Mutations in a minibinder against a BLUF domain protein

The target was a BLUF domain-containing protein from Alphaproteobacteria.

Target sequence: MIDGSHPQSLLYVSHSCLVRPRDDLEIARIIEVSRERNRALDVTGALIATYRFFAQILEGPDAALDELMASIARDWRHREVTVVRREALSARRFDGWSMAYSGAAGYVDRDIAPLFTRSGLGSLPDTDRLIRLLREFVRSPL

Starting binder sequence: MSRRERLREILEELIRMMPLSEKDAKIAYALFDKIADEDGVEKAPSPSRDAILALRIRDGKAFPFIGYPKN

In silico complex, binder last:
């Protein structure tokens, strides 16, 4: 039985294996599959996909996050998947699933790249900055 | 490259990922053109009632968005 009175939060970063525009259809597939799967698993969150990186925060039951991360770890579109934070929340911070897509946004890459060379608590300020960025991408016209 | 050209390119990518009808795409292009020269927020017609396609411009940074909020 899942003891999920509080949602869990997981943030990961990864290198994108996609080459655009050749692989643009693969991003559309990520969006389509993620919408249905996340709703079915009671998962909310946000995804940023730059040309170089993915960064995603997922909120939901612990078992659902484990299932999703196992799937992501096997996914050819990701490389060097690195979980940079996992914690329990008192309340969710995202009210659905969303994709913040910035494409060629070089400024976003600057916030993601340092997280690959650090593990655990040593990167707390960088991780907090990325979480704030993810929330900023999704807060406007909703 | 001009701000207007960059915004058009971003919108074309978003529509490729979440296709709109020809009518709705035309409306989306017109709405996003309104913020081409200044900061602002525009929402395109939704391809379904639970989906939002939007673009926010703030301090010269683009925040493109495809979302499926619960409400």
């Amino acid at each position: 039985m899942i003891d999920g009175s509080h949602p869990q939060s997981l943030l990961y970063v990864s290198h994108s294996c996609l080459v655009r525009p050749r692989d643009d259809l693969e991003i559309a597939r990520i969006i389509e599959v993620s919408r249905e799967r996340n709703r079915a698993l009671d998962v909310t969150g946000a995804l940023i996909a730059t040309y170089r990186f993915f960064a995603q925060i997922l909120e939901g039951p612990d078992a659902a996050l484990d299932e999703l991360m196992a799937s992501i770890a096997r996914d050819w579109r990701h490389r060097e998947v690195t979980v940079v934070r996992r914690e329990a929340l008192s309340a969710r911070r995202f009210d659905g699933w969303s994709m913040a897509y910035s494409g060629a946004a070089g400024y976003v890459d600057r916030d993601i790249a340092p997280l690959f060379t650090r593990s655990g608590l040593g990167s707390l300020p960088d991780t907090d900055r990325l979480i704030r960025l993810l929330r900023e991408f999704v807060r406007s016209p909703l | 490259m001009s701000r207007r050209e960059r915004l058009r390119e971003i919108l074309e990518e978003l529509i490729r990922m979440m296709p709109l009808s020809e009518k709705d795409a035309k409306i989306a292009y017109a709405l996003f053109d309104k913020i081409a020269d200044e900061d602002g927020v525009e929402k395109a017609p939704s391809p379904s009632r639970d989906a939002i396609l939007a673009l926010r411009i703030r301090d010269g940074k683009a925040f493109p968005f495809i979302g499926y909020p619960k409400n």

The effect of each mutation was inferred from modelling, so structures and outcomes alike were computed rather than measured.

1. The first mutant combined K61Y and Y68L. In the starting binder, K61 lay against target Y107, while Y68 touched target I31, R35 and W97 and paired its backbone with W97. The pair was predicted to weaken the interaction greatly, and the starting binder remained the parent sequence, the best design so far. No reliable binding mode emerged. Leucine may have covered too little of the tyrosine's site, though K61Y could also have been responsible.

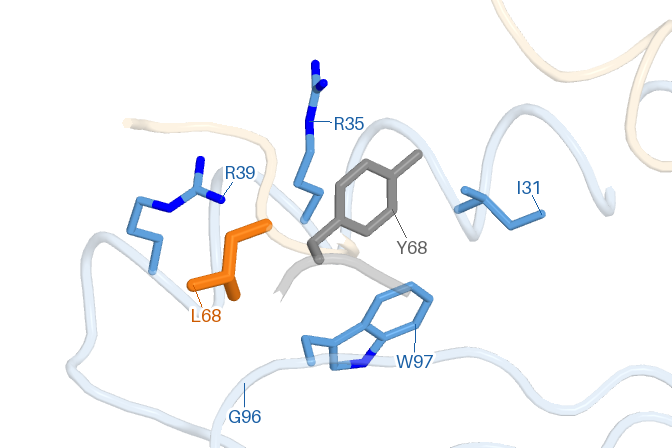
Y68L on the parent's pose near target I31, R35 and W97, with the old side chain gray, the new one orange and target residues blue. Throughout, dashed lines are the polar contacts of just the one model drawn; only those that persist from model to model count as bonds in the text.

2. M17A was paired with S48T. M17, in the binder's first helix, rested on target I27, I31 and Y101, whereas loop residue S48 had no regular contact. The mutant's predicted grip was far looser, and it was dropped. The model could not place it with confidence. Alanine may have left that hydrophobic patch uncovered, but its effect was not separated from that of S48T.

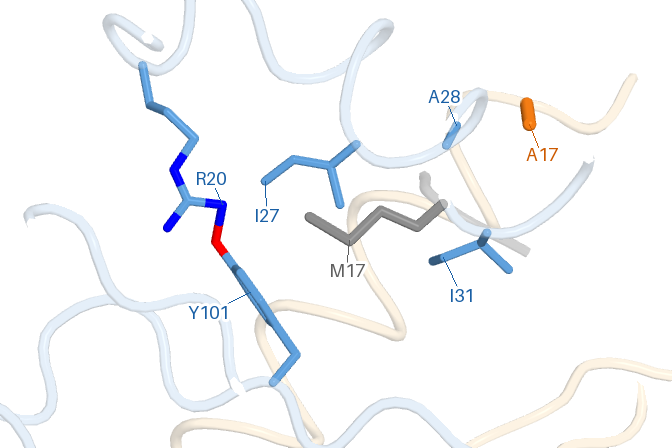
M17A on the parent's pose, near target I27, I31 and Y101.

3. R58K and F65M changed the binder's second and third strands. R58 formed a salt bridge with target E136, and F65 touched target S98 and V138. Predicted affinity improved greatly, and this mutant became the parent sequence. K58 kept the salt bridge, and M65 settled against target W97, A100 and V138. Binder D50 gained a salt bridge to target R35, and binder Y68 added contacts with target S98 and M99. Flexible methionine may have let the strand seat better, although neither mutation was tested alone.

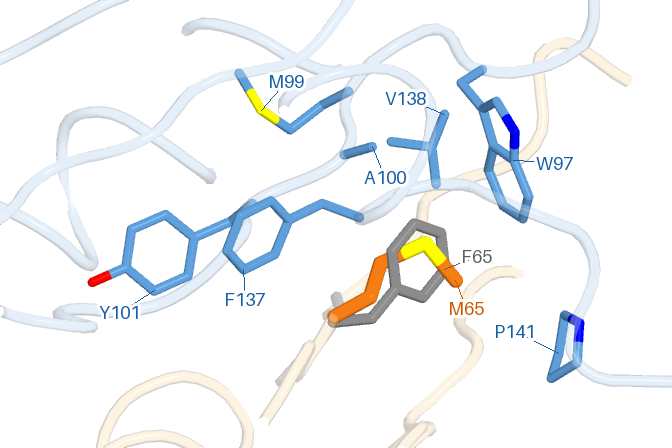
F65M among target W97, A100, F137 and V138.

4. E13K, R16N and Y68N came next. Binder E13 had a salt bridge to target R20 and hydrogen bonds to target Y101 and A104, and binder R16 paired with target D24. Y68 covered target I31, R35 and M99, with backbone bonds to S98 and M99. This mutant was expected to bind far less tightly than the parent sequence and was discarded. Its placement was uncertain. Giving up two charge pairs and an aromatic ring at once offered several possible causes.

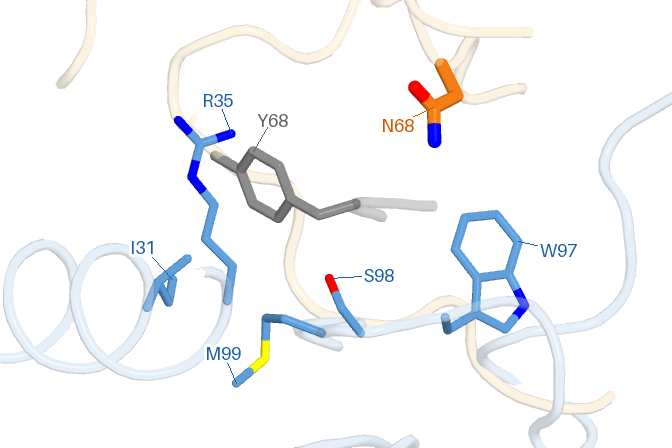
Y68N on the parent's pose, near target I31, R35, S98 and M99.

5. This mutant carried R56M, K61R and K70R. Binder R56 hydrogen-bonded to the backbone of target R139 and S140, and K61 touched target Y107. K70, in the terminal loop, formed a salt bridge with target D95 and sat near target R92. Together the mutations greatly weakened the modelled interaction, and none was kept. No dependable complex was obtained. Methionine could not replace arginine's side-chain hydrogen bonds, a plausible cost, but the two bulkier arginines may also have mattered.

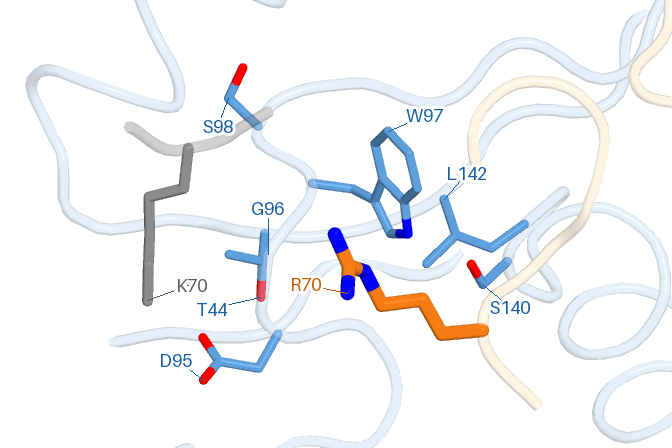
K70R on the parent's pose, near target D95, G96 and W97.

6. E13D was combined with A54V. Binder E13 reached target R20, Y101 and A104, and A54, on the second strand, touched target P141. The computed grip was looser, so the parent sequence stood. The binder adopted a different pose, with D13 making no consistent contact and V54 against target V84 and L121. Aspartate may have been too short for glutamate's partners, though the relocation made either mutation hard to judge.

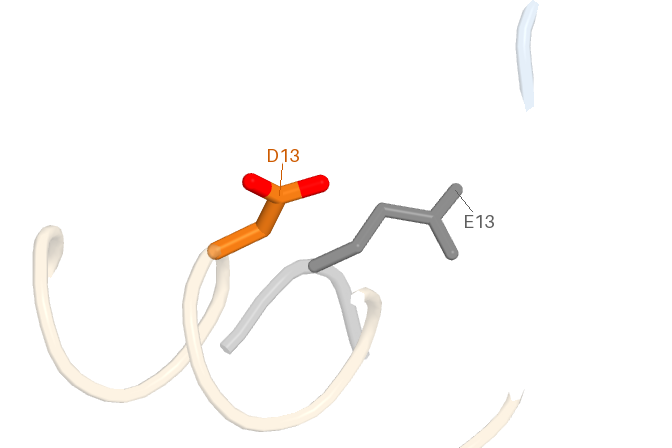
E13D, with the parent binder laid onto the mutant's pose and no target residue near enough to draw.

7. K43V and P64H altered the binder's first and third strands, where K43 touched target P141 and P64 touched target F137. Predicted affinity declined steeply, and both were rejected. The model found no convincing arrangement. Histidine may have suited the surface beside F137 less well than a nonpolar residue, but the contacts did not settle the cause.

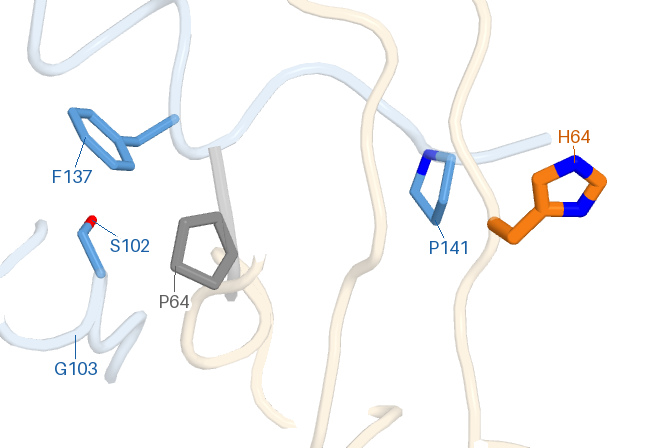
P64H on the parent's pose, near target S102, G103 and F137.

8. K43D was paired with D50L. Binder K43 lay against target P141, and D50, on the second strand, formed a salt bridge with target R35. The mutant was predicted to bind much less tightly and was set aside. No trustworthy pose resulted. Leucine could not pair with an arginine's charge, and the charge reversal at position 43 was a second possible liability.

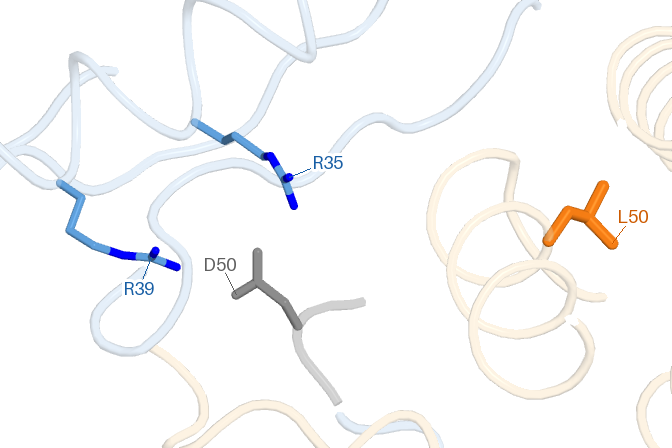
D50L on the parent's pose, near target R35 and R39.

9. D50V and I66M followed. Binder D50 paired with target R35, while I66, on the third strand, leaned on target Y101 and hydrogen-bonded to it backbone to backbone. The modelled interaction was far weaker, and the parent sequence was retained. The binding mode was unresolved. Removing the acid at position 50 had again accompanied a loss, but replacing a strand-favoring, branched isoleucine might also have disturbed the backbone pairing.

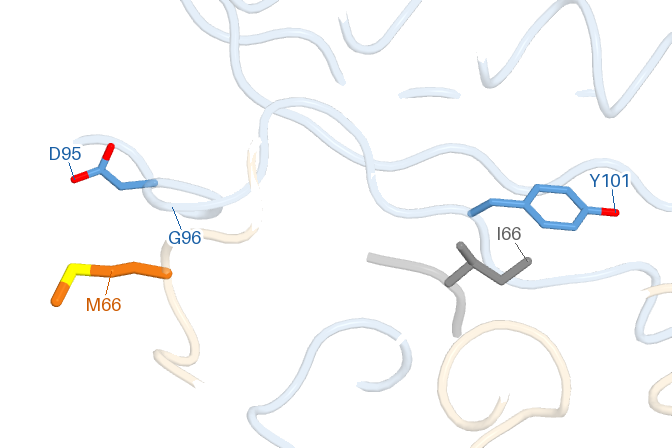
I66M on the parent's pose, with target D95, G96 and Y101.

10. This mutant contained R16K and A62E. Binder R16 formed a salt bridge with target D24, and the backbone of A62, on the third strand, hydrogen-bonded to target Y107. Its predicted hold on the target was much looser, and it was not kept. It could not be positioned reliably. Lysine preserved the charge and glutamate could in principle keep a backbone bond, so the contacts left the loss unexplained.

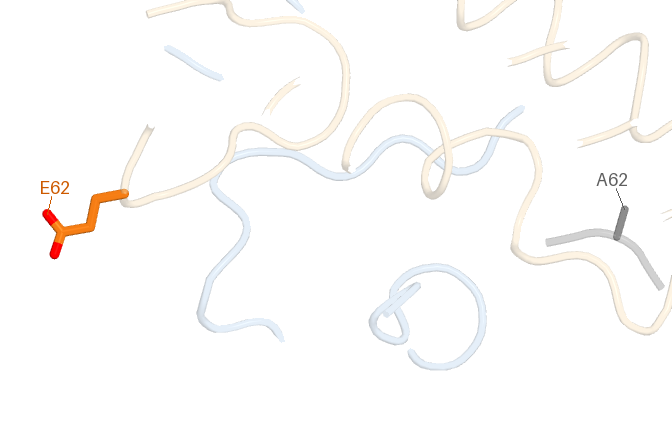
A62E on the parent's pose, with no target residue near enough to draw.

11. A62S, P69K and K70E were introduced together. The binder's A62 backbone bonded to target Y107, P69 rested on target W97, and K70 paired with target D95. The backbones of P69 and K70 also bonded to target R39. Computed affinity fell far below that of the parent sequence, which stayed in place. No credible complex formed in the model. Glutamate might have been repelled by D95, and losing proline might have loosened the strand's end.

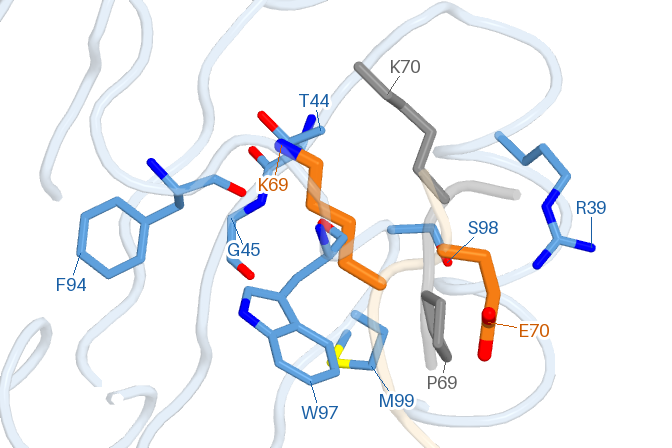
K70E and P69K on the parent's pose, near target R39, W97 and S98.

12. R56V was combined with F63W. Binder R56 bonded to the backbone of target R139 and S140, and F63, on the third strand, sat against target L133, E136 and F137. The mutant was expected to bind far more weakly and was dropped. Its pose differed, with V56 on target V138 and W63 on target P141. Tryptophan may have been too large for the phenylalanine's site, while valine could not supply arginine's hydrogen bonds.

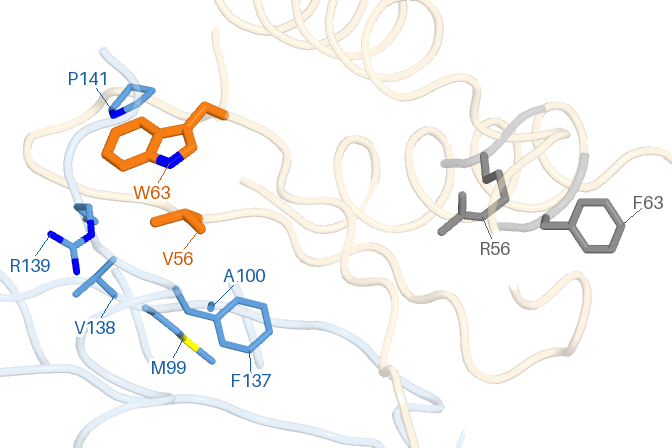
F63W and R56V, with the parent binder laid onto the mutant's pose, near target F137, V138 and P141.

13. L14E, M17N and A62P came next. In the binder's first helix, L14 touched target Y101, and M17 touched target D24, I27, A28 and Y101. The A62 backbone bonded to target Y107. The three were predicted to strengthen the interaction, and this mutant became the parent sequence. The pose shifted. E14 lay along target G103 to A105 and bonded to the A105 backbone, while N17 hydrogen-bonded to target R20, A49 and Y101. P62 kept the Y107 bond. Binder E13 lost its bonds to R20 and Y101, but binder M18 now covered Y101 and P19 covered I27 and A28. The shift apparently added polar contacts while keeping the hydrophobic patch covered, though no single mutation could be credited.

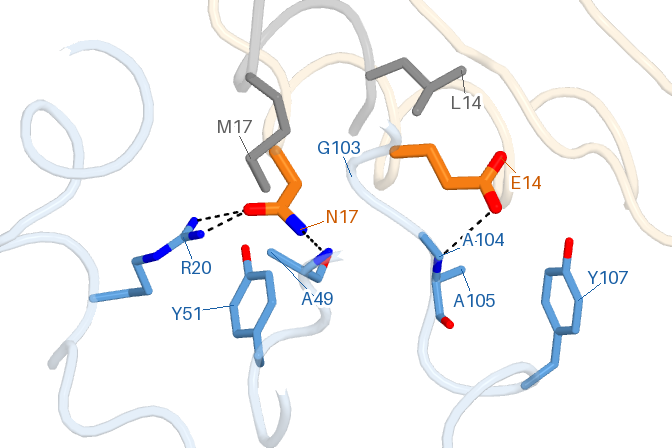
M17N and L14E, with the parent binder laid onto the mutant's pose, near target R20, A49, Y51 and G103 to A105.

14. P19Q was paired with Y29L. Binder loop residue P19 nestled against target I27, A28, I31 and Y101, while Y29, in the second helix, had no lasting target contact. The predicted grip was looser, and both were discarded. Q19 touched only target D24, L29 stayed off the interface, and binder N17 lost its bonds to target R20 and A49. Polar glutamine probably suited the patch less well than compact proline, although Y29L could have acted through the binder's fold.

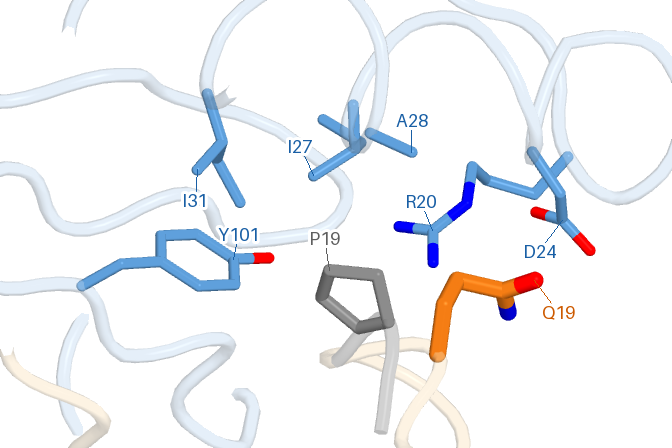
P19Q near target D24, I27, A28, I31 and Y101.

15. This mutant carried A54M and P64L. Binder A54 had no consistent target contact in the current pose, and the P64 backbone bonded to target S102. Predicted affinity improved, and the mutant became the parent sequence. M54 reached target E136 and F137, and L64 kept the S102 bond. Binder I10 and E13 gained contacts along target A105 to Y107, while binder R56 lost its packing on target L133 and F137. The longer methionine plausibly filled space that alanine could not, but relief of the proline's backbone constraint may also have helped.

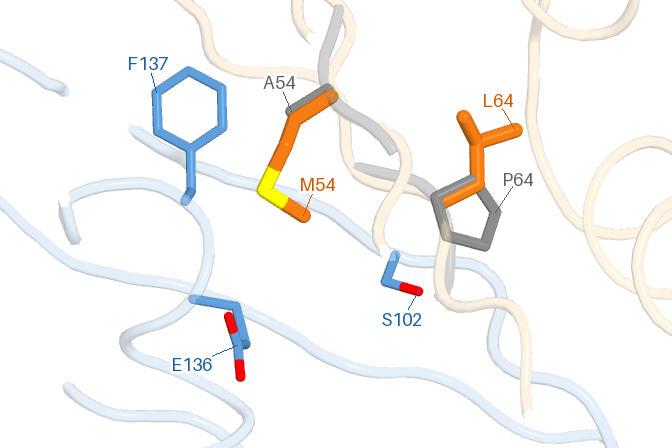
P64L and A54M beside target S102, E136 and F137.

16. R16P, I52V and F63Q were made together. Binder R16 only grazed target Y51, I52 lay on target W97 and F137, and F63 sat among target I48, S102, A104, L133 and E136. The mutant was predicted to bind far less tightly and was rejected. P16 brushed target D24, V52 lost F137, and Q63 bonded to S102 and touched F137 but left the ring's other partners. Lost hydrophobic packing was a likely cause, and proline may also have strained the helix.

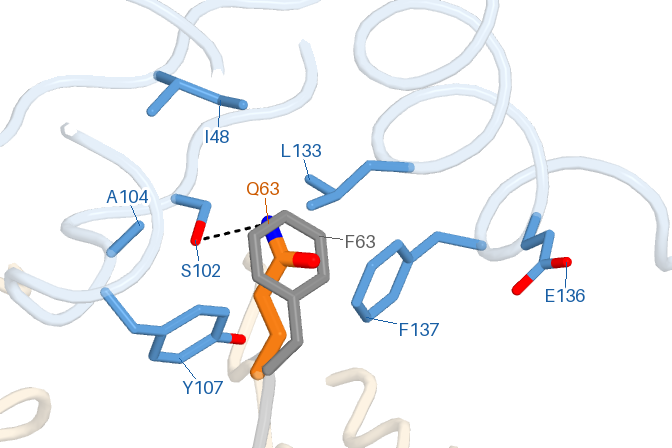
F63Q among target I48, S102, A104, L133 and F137.

17. P62W accompanied F63N. The binder's P62 backbone bonded to target Y107, and F63 filled the site between target I48, A104 and L133. The pair greatly weakened the computed interaction, leaving the parent sequence unchanged. W62 scarcely met Y107, N63 touched only target F137, and binder I10 lost its contact with Y107. Asparagine was probably too small and polar for the site, with the missing Y107 bond a possible further cost.

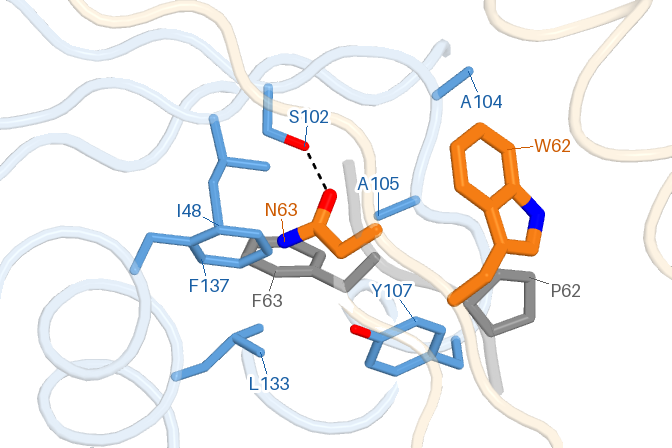
F63N and P62W near target I48, S102, Y107, L133 and F137.

18. P19F, F63V and M65F were combined. Binder P19 covered target I27, A28, I31 and Y101, F63 occupied the site by target I48 and L133, and M65 touched target A100, Y101, S102 and F137. The modelled grip was far looser, and the mutant was dropped. F19 touched only target D24, V63 barely reached target S102 and Y107, and F65 kept methionine's partners. The lost packing pointed to positions 19 and 63, suggesting that hydrophobicity without the appropriate shape was insufficient.

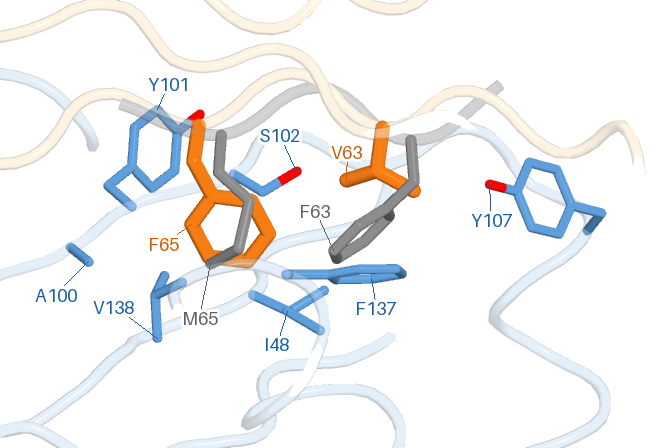
M65F and F63V near target I48, A100, Y101, S102 and F137.

The best design overall was mutant 15, which carried L14E, M17N, A54M, R58K, A62P, P64L and F65M. Its interface was modelled with confidence, and it was predicted to bind far better than the starting binder.

Final binder sequence: MSRRERLREILEEEIRNMPLSEKDAKIAYALFDKIADEDGVEKAPSPSRDAILMLRIKDGKPFLMIGYPKN

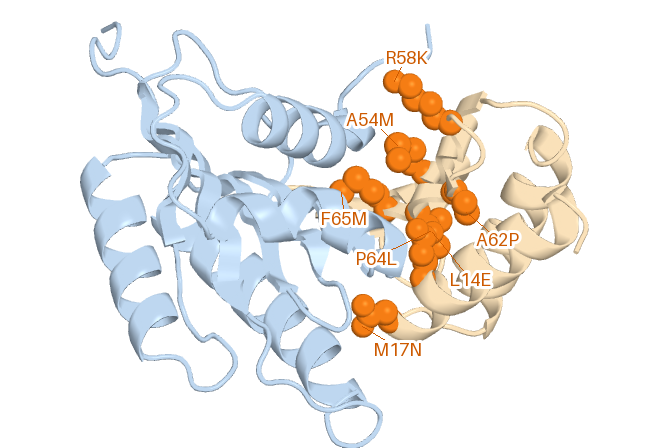
The final complex, with the target pale blue, the binder pale orange and side chains that differ from the start as orange spheres.

The predictions favored a binder strand laid along target S98 to S102, held by backbone bonds from L64, I66 and Y68. Its side chains were best kept large and hydrophobic or aromatic: F63 by target I48 and L133, M65 by A100 and F137, I66 on Y101, and Y68 on I31, R35 and M99. On the neighboring strand, I52 and M54 added nonpolar cover for target F137, and R56 supplied a positive charge for target E136. At the end of the binder's first helix, the preferred arrangement had polar E14 by target A104 and A105, N17 bonding to target R20, and compact P19 on the I27, A28 and I31 patch.

The predictions disfavored smaller, polar or bulkier replacements for F63, smaller residues at 68, glutamine or phenylalanine at 19, and uncharged residues at 56. Mutants lacking the acid at 50 also fared badly in the earlier pose. Every mutant carried several mutations, so these preferences were inferences from combinations, best supported at position 63.